# Side chains at a nanobody–FliT interface

Target, flagellar protein FliT: MSIFNQLGDLDHRLQSVLENDELDTEEIHLLVDKREQIITKLIAACQRNPNLKQSDEWLQVEQSTRRIATHMQTKTDQLGLELRKYRHGRKSLQQYQKFI

Starting nanobody: QVQLVESGGGVVQTGDSLMLSCTVSGHISSTYAMGWFRQTPRKQREFVAAISWVFVITIYGNSVKGRFTVSRDNAKNMVYLRMNSLKPEDTAVYFCAVGGFWGLYLGGPDAADYWGQGTQVTVSS

Structure prediction before any mutation:
Amino acid sequence: MSIFNQLGDLDHRLQSVLENDELDTEEIHLLVDKREQIITKLIAACQRNPNLKQSDEWLQVEQSTRRIATHMQTKTDQLGLELRKYRHGRKSLQQYQKFI
Amino acid sequence: QVQLVESGGGVVQTGDSLMLSCTVSGHISSTYAMGWFRQTPRKQREFVAAISWVFVITIYGNSVKGRFTVSRDNAKNMVYLRMNSLKPEDTAVYFCAVGGFWGLYLGGPDAADYWGQGTQVTVSS
């Protein structure tokens, strides 16, 4: 419940950011890093309750992940490699997020 | 300890197909993804493809979209890169990588937590 709501809210925000004329690359990176942290919690919950993988909420997360991946691909076509260059300088933040 | 070993590289002609394999040994988190990068001597490492472990969702770099396919075999702990319609500009050392799905896609040269040693692909004119 809480995990699925957190993903829903985050995915809504991420889709909104991706629709902007000028992409906020810092916010996109923060949102996707947070998304990976929440997915980690979801997987742990599924280990405790495997029935979650059969739920409508799980299907919605899978579909949202697929939609975001497509949207990101379209936007990176427009921006070239700018999103990737920004992340190069964020290595220490990524390590910090692994430990929270 | 996680180790990645690539295989399947070689010399081919323009228009040929080639399949690379990567064997993953050790234990990785099910939240990780697997992917491929490539590098030529004069350029930074370029993202090629990644596949999510949990959702089996793929993403590709622009230069290979439509020509390359990433896939995996969970039972064998292997990831594959099928490369079709090869061009001279695909010539590079190809690296297998493990890390977060979005981290691999959006990260720079240090995007992955684990890297293989690479396999050379050379496409002749």

The site lies on FliT's helices. The nanobody's CDR2 loop meets target residues including I43, W58 and T65, while CDR3 reaches target V32, A69 and M72. Every structure and binding outcome here is computed rather than measured.

Numbering is sequential along each chain, and residues belong to the binder unless marked as target or FliT. Each candidate is built from and compared with the reference, the best design so far.

## CDR3 between the helices

Say we engineer W102F into the binder. Gain, loss, or no real change in binding?

Prediction: Gain, and this becomes the reference. Phenylalanine keeps tryptophan's contacts with target V32, I68, A69 and M72, trading packing and a backbone hydrogen bond with target E36 for target R35 and T65. F101 also reaches target T65. The smaller ring probably fits this largely nonpolar pocket better.

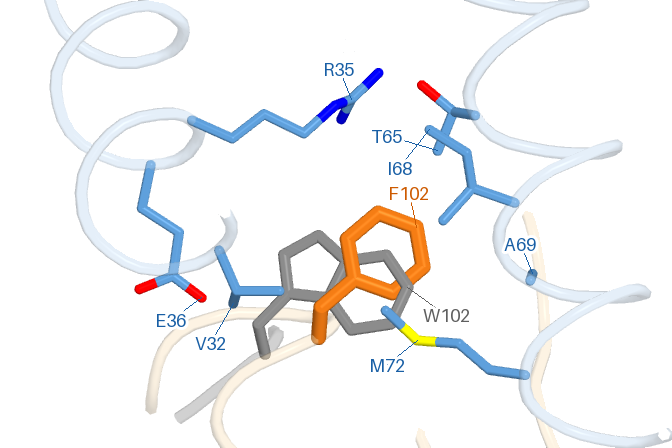
W102F (old side chain gray, new orange) among target V32, I68 and M72 (blue). Each close-up shows one of several predicted models, with close polar atoms joined by dashes; only those that persist from model to model count as bonds in the text.

Is the F102E variant predicted to strengthen or weaken binding?

Prediction: Weaken it greatly. Glutamate retains only the packing against target V32 and lies near the like charge of target E36. Lost hydrophobic contact and repulsion probably both contribute.

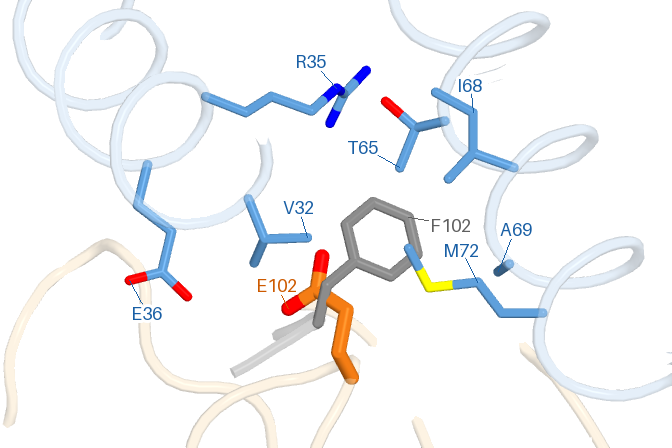
F102E beside target V32 and E36.

## CDR1 and the rim

Should I expect S30W+P109I to boost binding?

Prediction: No, expect little change, so the reference stays. W30 rests against target I43 and Q47, which serine only grazes, without evident benefit. Neither residue at position 109 makes lasting contact.

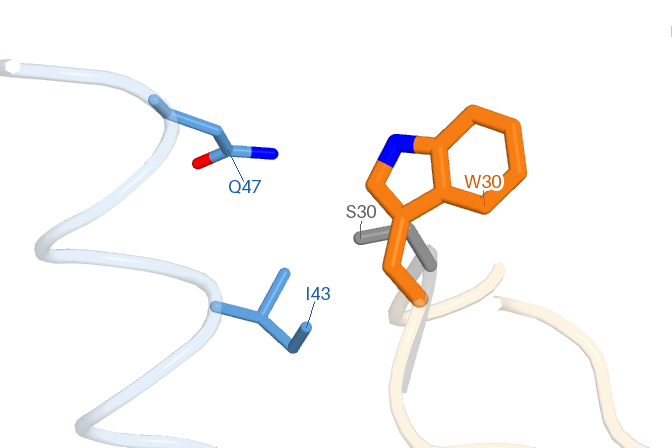
S30W with target I43 and Q47.

## CDR2 and neighbouring CDR3

Does F55L weaken binding?

Prediction: Yes, severely. F55 spans target I39, W58, V61, E62 and T65, whereas leucine keeps only target E62. The binder shifts, and L106 loses target M72. The broad ring seems necessary to cover this patch.

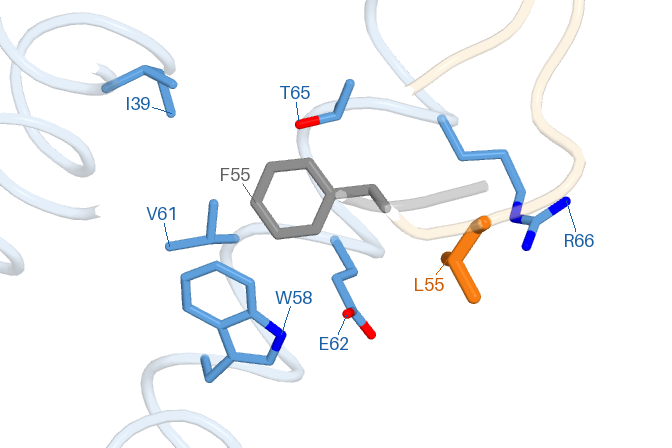
F55L near target W58, V61 and E62.

True or false: would I57Q+G100R boost affinity?

Prediction: False; affinity goes down. Q57 preserves contact with target T65 and R66 and hydrogen-bonds to the latter. R100 leans on target E36, which glycine hardly reaches. The binder also shifts, and the contacts do not reveal which replacement is responsible.

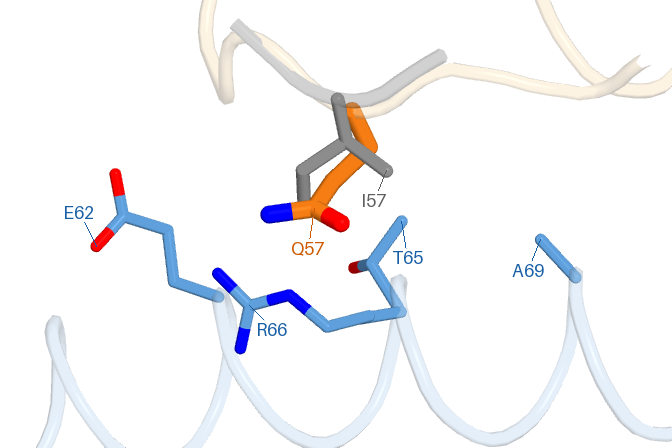
I57Q beside target T65 and R66.

Is F101L+F102W favourable or unfavourable for binding?

Prediction: Strongly unfavourable. L101 loses target T65, and W102 exchanges target R35 and T65 for target E36. The binder moves, with F55 also leaving target T65. Restoring tryptophan undoes the earlier gain, though leucine's share is not isolated.

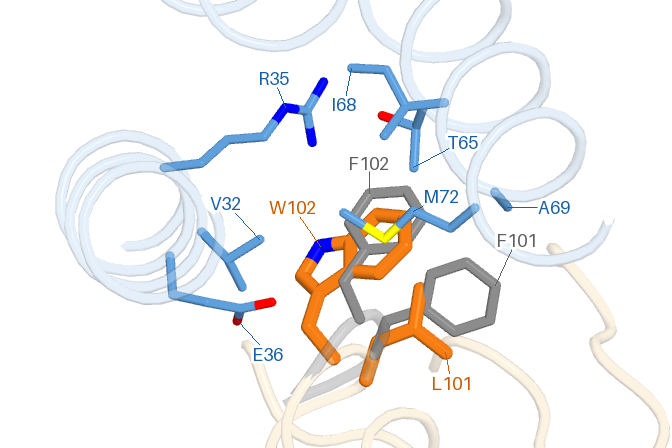
F101L+F102W with target R35, E36 and T65.

## The flanks of CDR3

Say we introduce G103L+A111Y. Gain, loss, or no real change?

Prediction: Loss. L103 presses against target V32, which glycine merely brushes. Y111 packs against and hydrogen-bonds to target H29, where alanine has no stable contact. Meanwhile F55 loses target T65, so the added bulk may disturb the fit elsewhere.

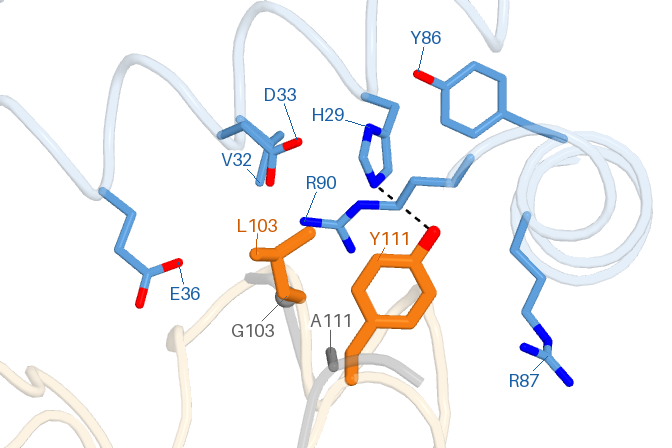
G103L+A111Y near target H29 and V32.

Is D110Y predicted to strengthen or weaken binding?

Prediction: Neither; it stays about the same, and D110 remains. Glancing contacts with target K91 and S92 give way to packing against target Q95, while F55 loses target T65. These changes may cancel.

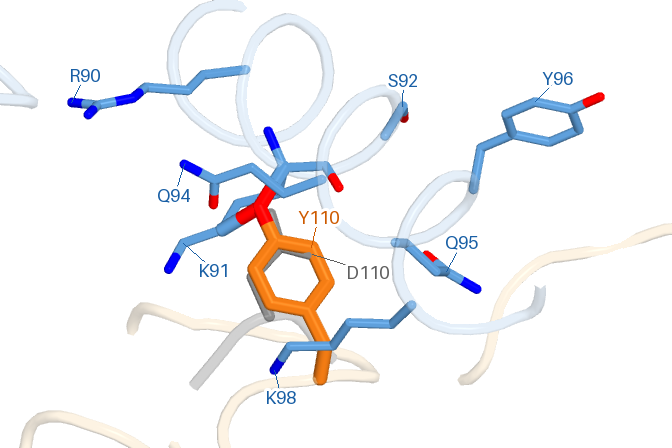
D110Y with target K91, S92 and Q95.

## The nonpolar patches

Should I expect V54L to boost binding?

Prediction: No, expect no real change, and the reference holds. Both residues meet target I43 and W58, so leucine's extra carbon finds no new partner. L106 swaps target M72 for target I28.

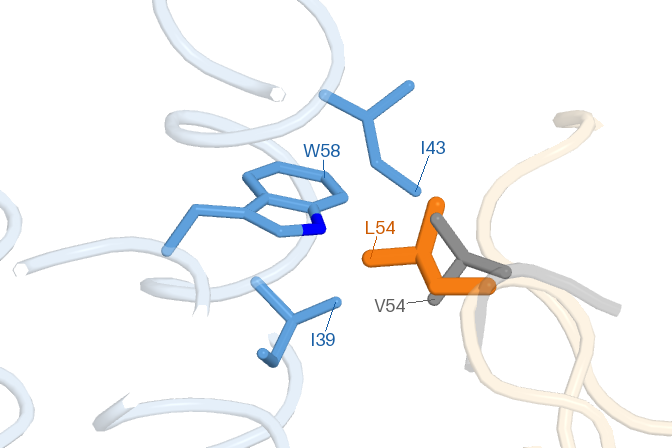
V54L beside target I43 and W58.

Does F102V weaken binding?

Prediction: Yes, sharply. Valine keeps only target V32 and M72. The binder shifts, I59 loses target Q73, and F101 loses target T65. Although hydrophobic, valine appears too short to fill the pocket.

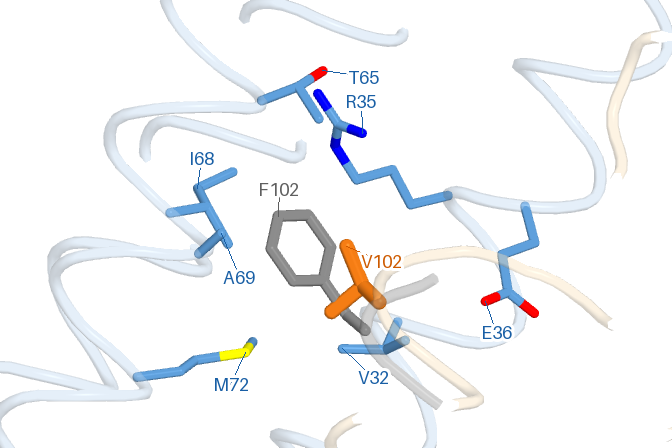
F102V among target V32, I68 and M72.

True or false: would Y105I boost affinity?

Prediction: True, affinity goes up, and Y105I joins W102F in the reference. Tyrosine's hydrogen bonds to target T76 and the target M72 backbone disappear, as does its backbone bond to target R84. Isoleucine still packs against target M72 and Q73 and adds target A69, which F101 now also meets. Better nonpolar packing may outweigh hydrogen bonds that must compete with water.

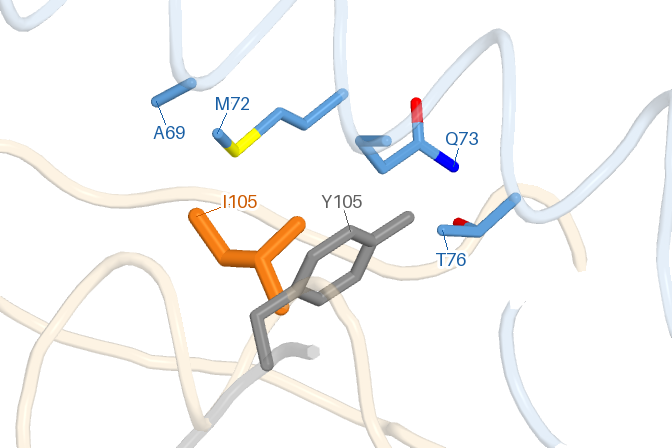
Y105I with target A69, M72, Q73 and T76.

Is G100S+F102I favourable or unfavourable for binding?

Prediction: Very unfavourable. S100 makes firmer contact than glycine with target E36, but I102 retains only target V32 and M72. The resemblance to F102V suggests an underfilled pocket, although this candidate does not separate the replacements.

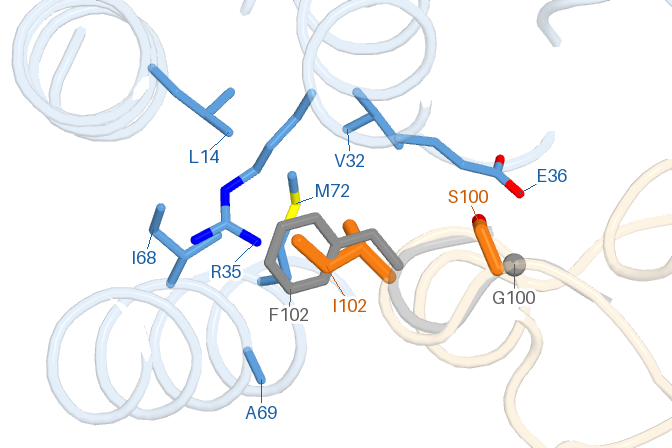
G100S+F102I near target V32, E36 and M72.

Say we engineer in F55A. Gain, loss, or no real change?

Prediction: A large loss. Alanine gives up the ring's contacts with target W58, V61, E62 and T65, and I59 newly reaching target T70 does not compensate. As with leucine, too little side chain seems left to span the patch.

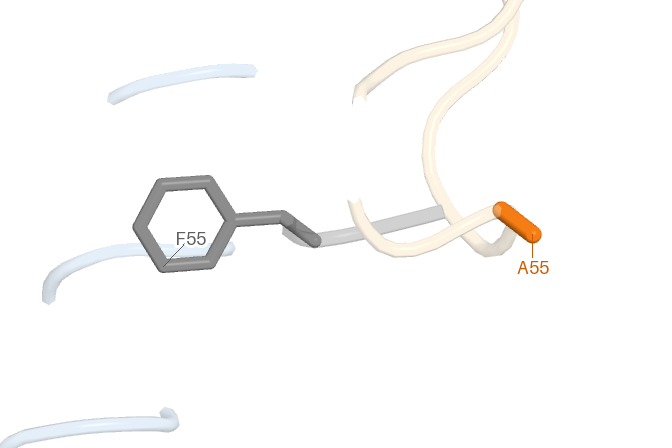
F55A, with the old binder laid onto the new pose and no target residue close enough to draw.

Is F101V predicted to strengthen or weaken binding?

Prediction: Weaken it. F101 lies against target T65 and A69, while valine only skims target E36 and A69. F55 loses target T65, and I105 loses target Q73. New contacts from F55 to target I39 and V56 to target E62 fall short, suggesting that the ring supports neighbouring packing.

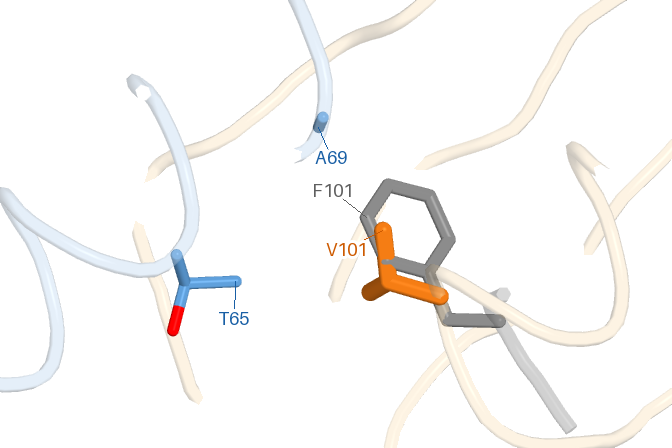
F101V beside target T65 and A69.

Should I expect V54P+G103S to boost binding?

Prediction: Yes, a boost is likely, and both enter the reference. P54 keeps valine's contacts with target I43 and W58. S103 grazes target V32, as glycine does, and also target R87, while F55 loses target T65. These contacts do not explain the gain. Either replacement might stiffen its loop, but neither is tested alone.

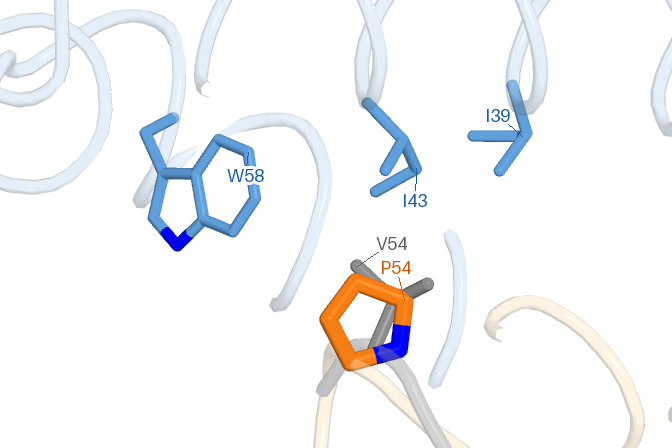
V54P with target I39, I43 and W58.

Does F102Y+I105D weaken binding?

Prediction: Yes, greatly. Y102 hydrogen-bonds to the target T65 backbone but loses packing against target L14, R35 and T65. D105 scarcely reaches isoleucine's partners, target A69, M72 and Q73. Among other rearrangements, N62 loses its hydrogen bond to target D77, and L106 leaves target I28 and H29. Both replacements bring polar groups to largely nonpolar surfaces, so either could be costly.

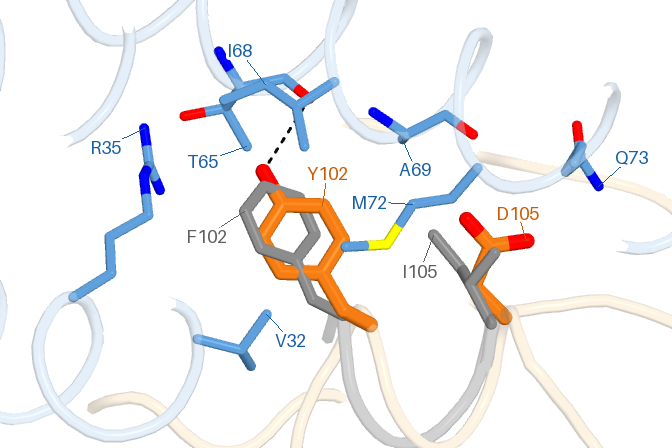
F102Y+I105D among target T65, A69, M72 and Q73.

## The whole interface

The best design overall carries V54P+W102F+G103S+Y105I. It has a confidently modelled interface and is predicted to bind far better than the starting nanobody.

Its sequence: QVQLVESGGGVVQTGDSLMLSCTVSGHISSTYAMGWFRQTPRKQREFVAAISWPFVITIYGNSVKGRFTVSRDNAKNMVYLRMNSLKPEDTAVYFCAVGGFFSLILGGPDAADYWGQGTQVTVSS

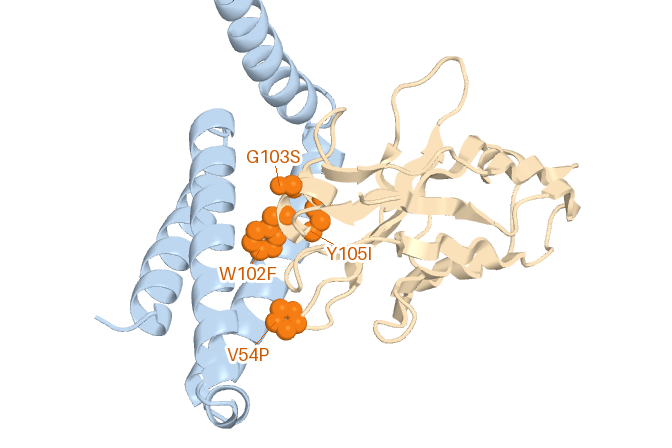
The final complex, with FliT pale blue, the binder pale orange and side chains that differ from the start as orange spheres.

The predictions favour phenylalanine at three binder positions: 102 in the pocket around target V32, I68 and M72, 55 against target W58, V61 and E62, and 101 over target T65 and A69. They prefer isoleucine to tyrosine at 105, and favour P54 with S103 as a pair. I57, I59 and L106 supply surrounding nonpolar contacts, while polar links join the Y60 backbone to target Q73, N62 to target D77, and D110 to target K91.

They argue against exchanging those phenylalanines for smaller aliphatic residues, or placing tryptophan or a negative charge at 102. Extra bulk at the rim brings no predicted gain, and added hydrogen bonds are no guarantee of one. As modelled, FliT chiefly rewards hydrophobic side chains shaped to fit its helical surface.